Researcher: A phenylalanine on a strand, with acidic loop residues nearby, marks this site on a bacterial free methionine-R-sulfoxide reductase. The binder is a 65-residue minibinder with two helices.

The target sequence is MNFENLKPQVIALLSEANAERDIKLKNLCQLLTDNVDYYNWVGFYFANHENKTLHLGPYVGAETDHIVIPFGKGICGQVAESNQNFVVPDVTAQDNYIACSFTVKSEIVVPLFVNGKNIGQIDIDSHVIDPFTEADERFLEFVNQEVAKLF

The starting binder is SEAEDVAMYDALMARLNGIIAKMQDRYRRGADDPAVDDGLFNEYQYYYAKLRKHRRRIAAHRARR

Predicted starting complex, target first:
């Protein structure tokens, strides 16, 4: 996947002067899922460091029961503590993996930093096995760098 | 060779799936030991880096066909 054509669109979308932040983030999730055929669920979680929990923010895709996720738990919760990208190339080997959709096959989570502080993450589910490469990681790091400007 | 890289990729994928299963089981049980969870995550990242290497090699072999 070549993401270079998407970068200007991300910048333009997030630079919109009259839209609220959560609306921009919802529209960003829509832009990503519309333009990357293996980004089937795209959403943001935001960290509450007082309570050590992640809270579901704007998203596009199937409804999810994962509204609040404790730090250190599961894929997303691990990223909230490790401050590192977490890529799961194949979740289908899990007998009882609980996903918002039975068609989820892979996941990538990239932390969102504002002034060096982890304030949340972008979470992407895919219906394709092992679709995420280093190109995806660099692109989503770019996306989060642009998103960070809204905070 | 491509066959060797595919075999390594498959073995690494199975290893990664095993680590994810342990993480998910701990989450479901409410297990709470940061040292164990950090260890599992670090082990995962070690093997995932190797998986990416072999994935790139497989792609390179197939591009030469």
């Amino acid at each position: 996947m070549n993401f270079e054509n998407l970068k200007p669109q991300v910048i333009a979308l997030l630079s919109e002067a009259n839209a609220e932040r959560d609306i921009k983030l919802k529209n960003l999730c829509q832009l990503l899922t519309d333009n990357v055929d293996y980004y089937n669920w795209v959403g943001f979680y935001f960290a509450n460091h007082e309570n050590k929990t992640l809270h579901l923010g704007p998203y596009v895709g199937a409804e999810t029961d994962h509204i609040v996720i404790p730090f250190g738990k599961g894929i997303c919760g691990q990223v909230a503590e490790s401050n590192q990208n977490f890529v799961v190339p194949d979740v289908t080997a899990q007998d009882n993996y609980i996903a918002c959709s039975f068609t989820v096959k892979s996941e990538i989570v990239v932390p969102l930093f504002v002034n060096g502080k982890n304030i949340g993450q972008i979470d992407i589910d895919s219906h394709v096995i092992d679709p995420f490469t280093e190109a995806d990681e660099r692109f989503l790091e770019f996306v989060n760098q642009e998103v960070a400007k809204l905070f | 060779s491509e066959a060797e890289d595919v075999a390594m990729y498959d073995a690494l994928m199975a290893r990664l799936n095993g680590i994810i299963a342990k993480m998910q089981d701990r989450y479901r049980r409410g297990a709470d030991d940061p040292a164990v969870d950090d260890g599992l995550f670090n082990e995962y990242q070690y093997y995932y880096a190797k998986l990416r290497k072999h994935r790139r090699r497989i792609a390179a072999h197939r591009a030469r066909r």

How do they meet?

Modeller: That phenylalanine is target F86, and binder residues I20, M23, F41 and Y44 gather around it. Elsewhere, binder D37 pairs with target K73, and arginines on the second helix meet target D130, E134 and E137. All the structures and binding effects here are computed predictions, not measurements. Each variant is compared with the incumbent, the best design so far.

Researcher: What does D38E do, on the binder's second helix?

Modeller: It ranks level with the starting design, which stays the incumbent. D38 sits near target E81, a like charge, while the longer glutamate finds no lasting partner. Relieving that close approach while keeping the negative charge brings no evident benefit.

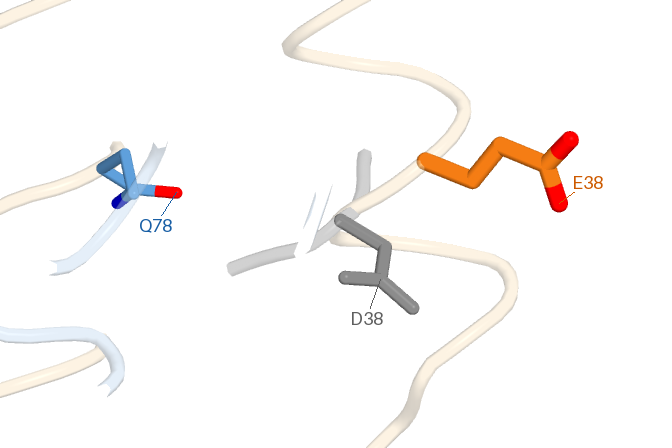
Binder mutation D38E is shown near target Q78, with the old side chain gray, the new one orange and the target's residues blue. These views use one predicted model apiece and draw its polar contacts as dashes; the text counts only contacts that most of the models share.

Researcher: And Q24I, on the first helix?

Modeller: Predicted binding is essentially unchanged, so Q24 stays. Glutamine rests against target Y97, and isoleucine keeps that contact while also reaching Q94. The extra nonpolar contact seems to count for little here.

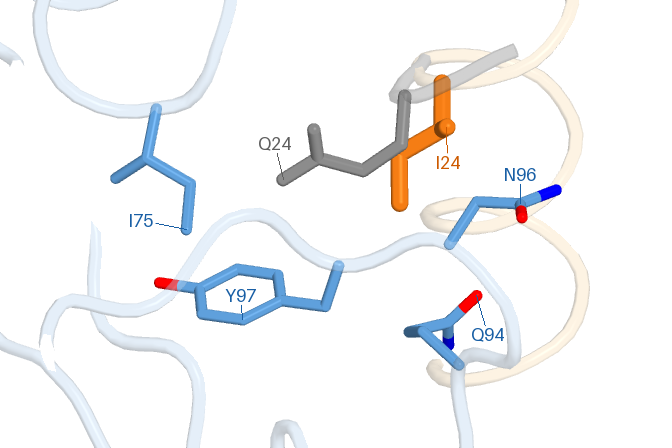
Q24I is shown with target I75, Q94, N96 and Y97.

Researcher: How does R28H/R55M fare?

Modeller: The pair ties with the incumbent and is not kept. Binder H28 lies against target N96, which arginine only grazed. On the second helix, M55 gives up arginine's salt bridge to target D130 and its hydrogen bond to the F132 backbone. Binder R52 switches its salt bridge from target E137 to D130, which may cushion the loss.

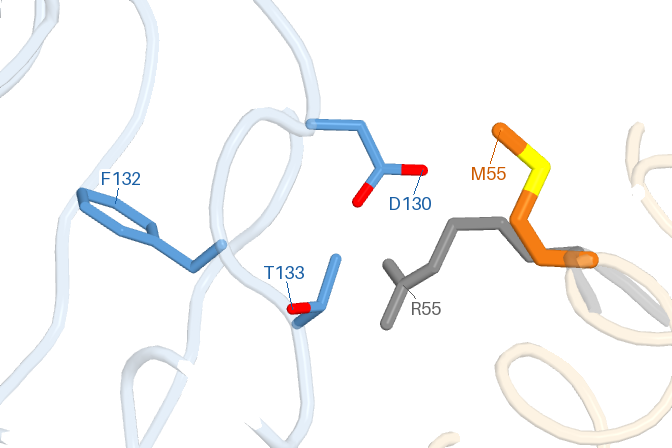
R55M appears beside target D130, F132 and T133.

Researcher: What about A21K/F41Y, one mutation on each helix?

Modeller: The modelled interaction holds steady, and neither is carried forward. K21 leans on target Q94 where alanine made a backbone hydrogen bond. Y41 still touches target Q78, S82 and F86 and adds a hydrogen bond to S82, but loses Q84. Binder Q24 gains contact with target I98, while binder Q45 loses its bond to the N85 backbone. These gains and losses may cancel.

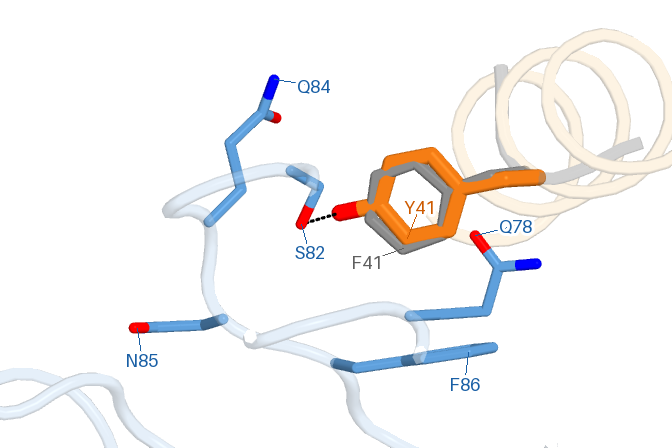
F41Y is shown among target Q78, S82, Q84 and F86.

Researcher: What happens with N17R, on the first helix?

Modeller: It is predicted to bind better and becomes the incumbent. Asparagine touched target A93 and made a backbone hydrogen bond with Q94. Arginine keeps the A93 contact and forms a salt bridge with target D90. Binder Y27 also gains target G74, although binder I20 and A21 lose Q94. A long, positive side chain reaching the loop's carboxylate is the likeliest reason for the gain.

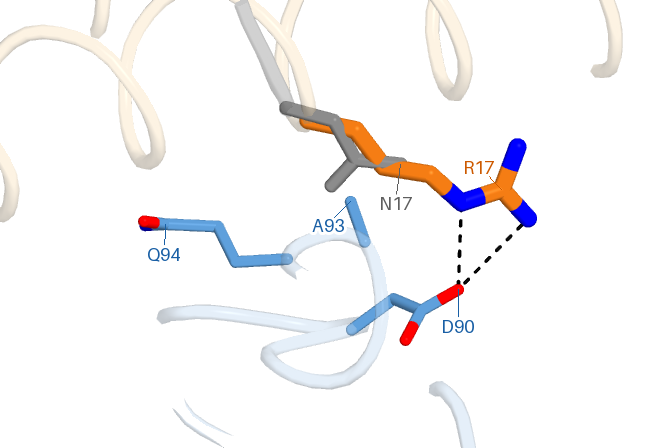
N17R is shown with target D90, A93 and Q94.

Researcher: And D38R/L51F, both on the second helix?

Modeller: This variant ranks better, so both mutations join R17. R38 removes the negative charge near target E81, though it only brushes Q78. F51 settles against target P89 and D130, which leucine scarcely reached, and aromatic rings often sit well on proline. Binder R55 also gains contact with target T133 and a salt bridge to E134. Either the charge reversal or the larger side chain could be responsible, since they arrive together.

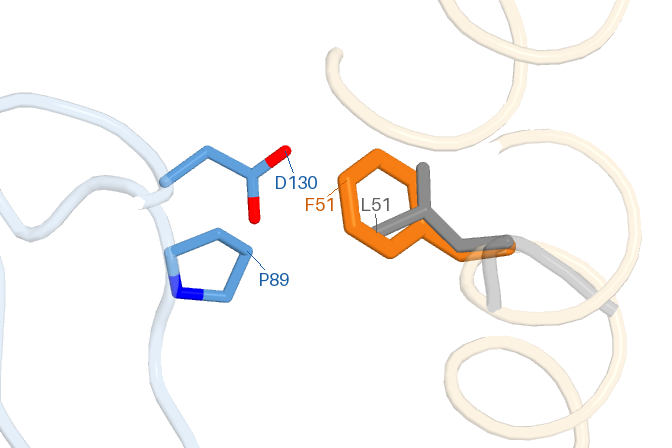
L51F appears next to target P89 and D130.

Researcher: What does R17E/D25N do on the first helix?

Modeller: The modelled interaction gets weaker, and the incumbent stands. E17 touches target D90 and A93, but the salt bridge to D90 gives way to a meeting of like charges. Binder position 25 has no persistent contact in either form, and binder R38 gains one with target S82. Repulsion at 17 is the probable cause, consistent with N17R, though this pair does not isolate it.

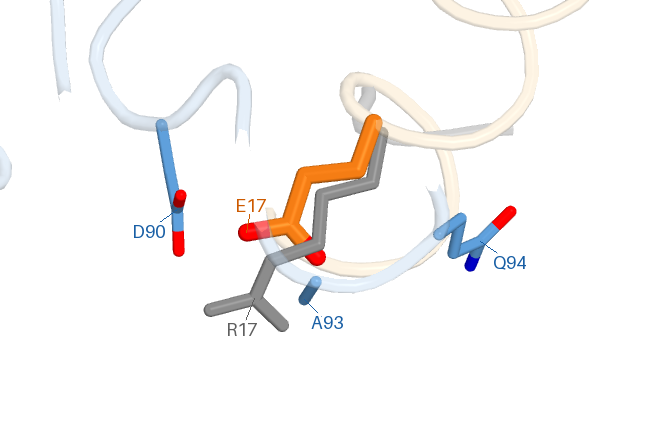
R17E is shown with target D90, A93 and Q94.

Researcher: How about Y44H, midway along the second helix?

Modeller: It ranks better and is carried forward. Tyrosine lay across target F86, V87 and V88 and hydrogen-bonded to the V87 backbone, whereas histidine retains only F86. Those losses do not explain the gain. Elsewhere, binder L16 meets target P89, binder M23 meets G74, and binder D32 forms a salt bridge with K73. Perhaps the smaller ring lets the rest of the binder settle closer.

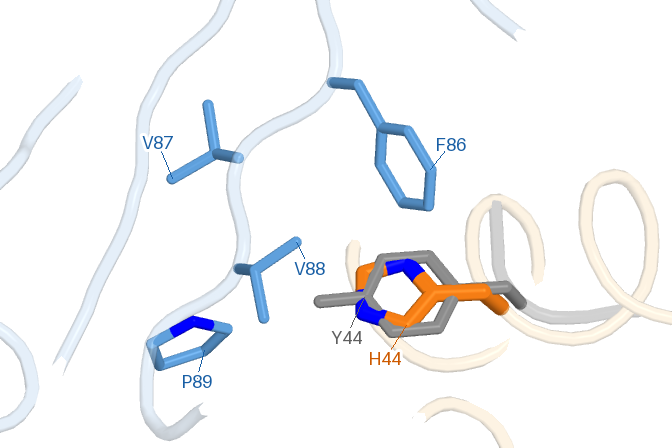
Y44H is shown alongside target F86, V87, V88 and P89.

Researcher: What comes of M13E, on the first helix?

Modeller: The ranking hardly moves, so M13 remains. Methionine spans target P89, D90 and D130. Glutamate keeps only D90, a like charge, while binder L16 loses target P89 and binder I20 gains V91. That chemistry looks unfavorable, and the contacts do not explain why it is tolerated.

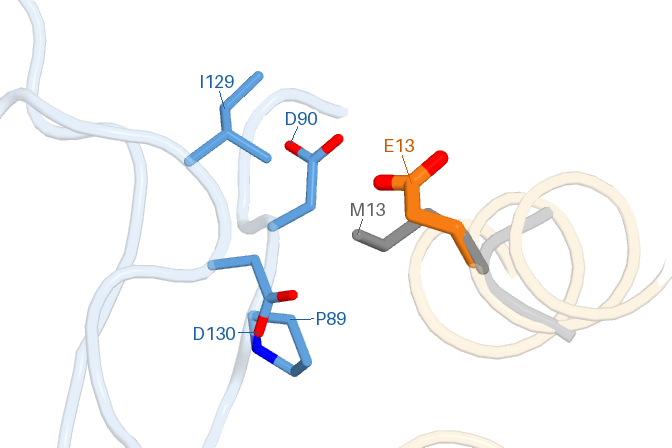
M13E appears with target P89, D90, I129 and D130.

Researcher: And R55K, on the second helix?

Modeller: It is predicted to bind about as well, and R55 stays. Lysine preserves the salt bridge to target D130 and hydrogen-bonds to the backbones of D130 and F132. It lacks arginine's contacts with T133 and E134, although binder R52 now rests against E134. Either positive side chain appears to serve.

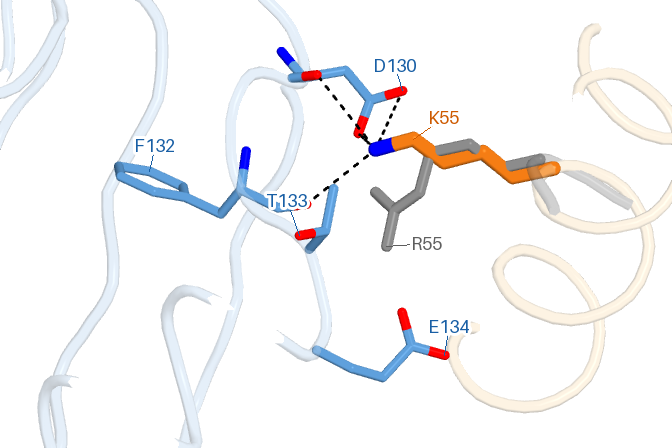
R55K is shown with target D130, F132, T133 and E134.

Researcher: What about the same swap next door, R56K?

Modeller: This ranks alongside the incumbent and is not adopted. Lysine forms a salt bridge with target E134 just as arginine does. Binder R55 loses its own bridge to E134, while binder R52 gains packing there. The preserved charge pairing plausibly accounts for the tie.

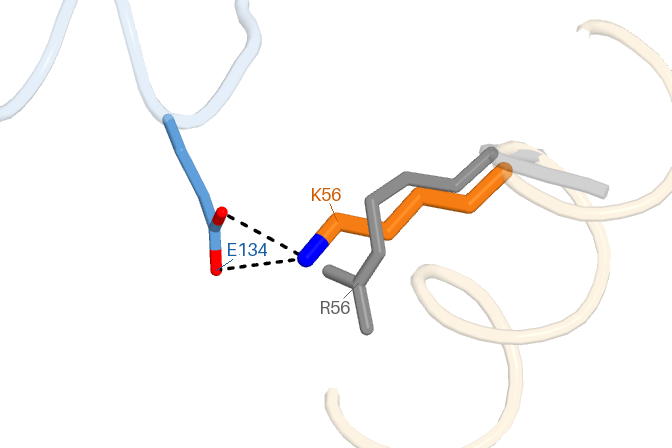
R56K appears beside target E134.

Researcher: How does Y27N/R52Y compare?

Modeller: Predicted binding stays much the same, and so does the incumbent. On the first helix, Y27 covered target P70, K73 and G74, while the smaller asparagine only skims the latter two. On the second, Y52 trades a salt bridge with target E134 for packing against T133 and E134 and a hydrogen bond to the E134 backbone. Binder R55 shifts its backbone bond from target F132 to D130 and loses T133 and E134. One mutation could be masking the other.

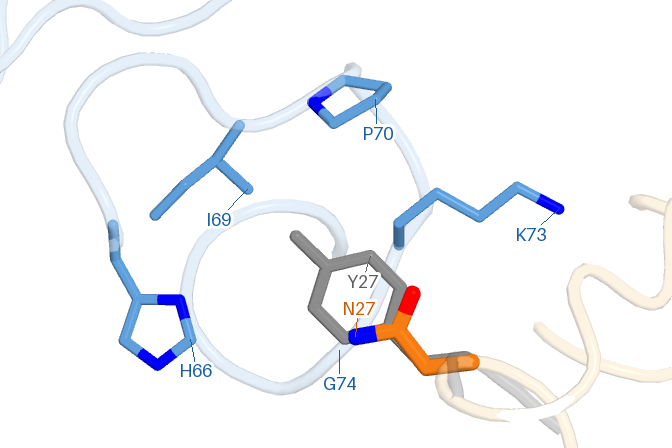
Y27N is shown near target P70, K73 and G74.

Researcher: And L16R/R38T?

Modeller: That variant is predicted to bind worse and is set aside. On the first helix, R16 keeps leucine's contact with target P89 and adds a hydrogen bond to the V87 backbone. T38, like arginine, makes only glancing contact. New contacts appear elsewhere, including hydrogen bonds to target Q84 and E137, but binder Y9, M13 and M23 lose packing against target D130, D90 and G74, respectively. A bulky charge at 16 may unsettle the first helix, or the lost charge at 38 may matter.

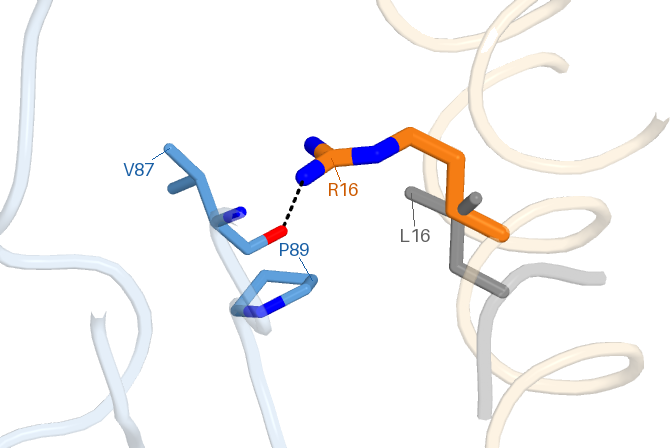
L16R is shown with target V87 and P89.

Researcher: What does A21L do, on the first helix?

Modeller: It ranks neither better nor worse, leaving A21 in place. Leucine makes fuller contact with target A93 than alanine does, while binder M13 loses target D90. More bulk at this edge seems to offer no net advantage.

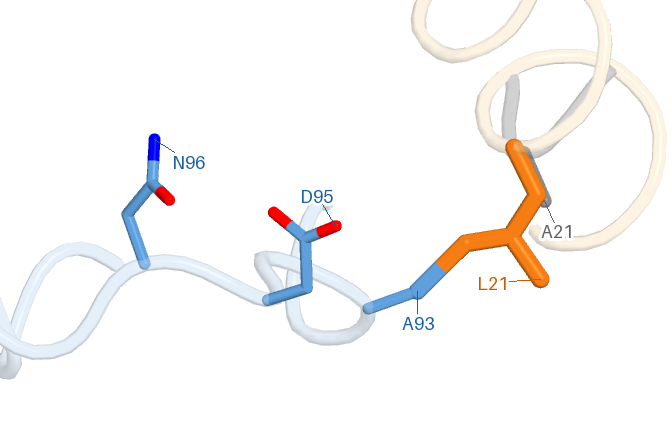
A21L appears near target A93, D95 and N96.

Researcher: How about Q45R, on the second helix?

Modeller: The modelled interaction is about as strong as before, so Q45 stays. Arginine retains glutamine's hydrogen bond to the backbone of target N85, and it also lies along Q84 and hydrogen-bonds to it. Polar contacts compete with water, which may be why the addition earns so little.

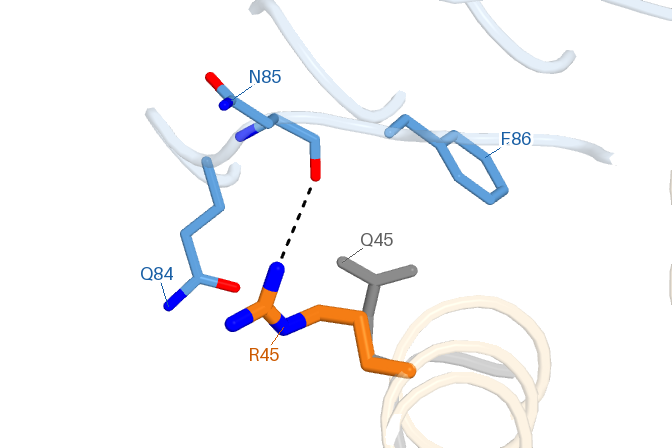
Q45R is shown with target Q84, N85 and F86.

Researcher: And D32Q, in the loop between the helices?

Modeller: There is no real change in rank, and D32 is retained. Aspartate's salt bridge with target K73 dwindles to a faint contact with glutamine. Binder D37 also pairs with K73, which may make the loop's bridge dispensable.

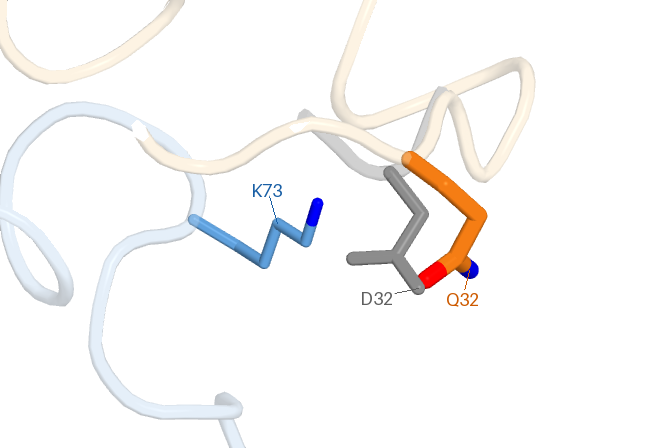
D32Q appears beside target K73.

Researcher: What happens with Y27F, near the end of the first helix?

Modeller: It is predicted to bind much like the incumbent, which keeps Y27. Phenylalanine still lies against target K73 and G74 but no longer reaches P70. The hydroxyl and the P70 contact apparently contribute little.

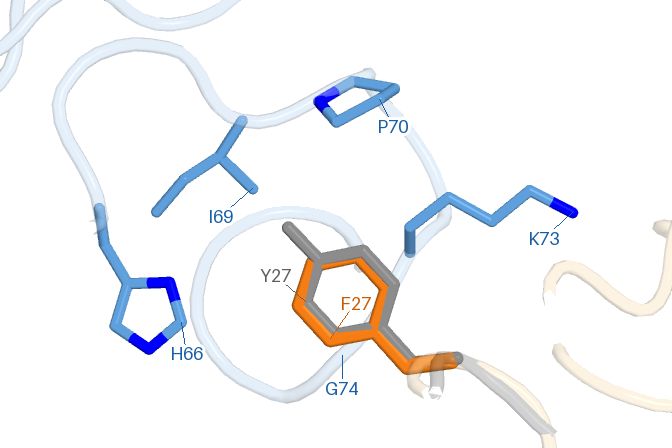
Y27F is shown near target P70, K73 and G74.

Researcher: Which design ranks best overall?

Modeller: The one carrying N17R/D38R/Y44H/L51F. It ranks far better than the start, and its interface is predicted with confidence.

Its sequence is SEAEDVAMYDALMARLRGIIAKMQDRYRRGADDPAVDRGLFNEHQYYYAKFRKHRRRIAAHRARR

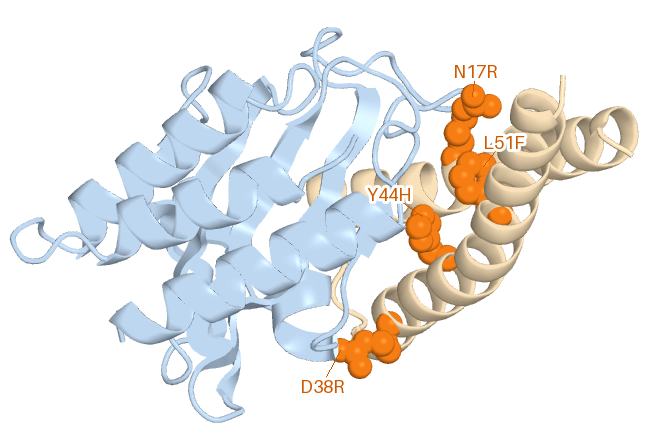
The whole final complex is shown with the target pale blue, the binder pale orange and the side chains that differ from the start as orange spheres.

Researcher: So what does this target want from a binder?

Modeller: The predictions favor a largely nonpolar face over the target's stretch from F86 to P89. Binder I20, M23, F41 and H44 surround F86, while binder M13, L16, Y48 and F51 cover P89. Histidine is preferred to tyrosine at binder position 44, despite touching less of the target. Position 17 favors arginine, which reaches target D90. Phenylalanine at 51 and arginine at 38 are supported only as a pair.

Around that core, the best model sets binder R52, R55 and R56 against target D130 and E134, and binder D32 and D37 against target K73. These outer contacts look forgiving: lysine serves at 55 or 56, and glutamine at 32. Extra contacts from binder positions 21, 24 and 45 bring no predicted gain. The predictions argue against an acid at 17 and against combining arginine at 16 with threonine at 38, though both warnings come from paired mutations.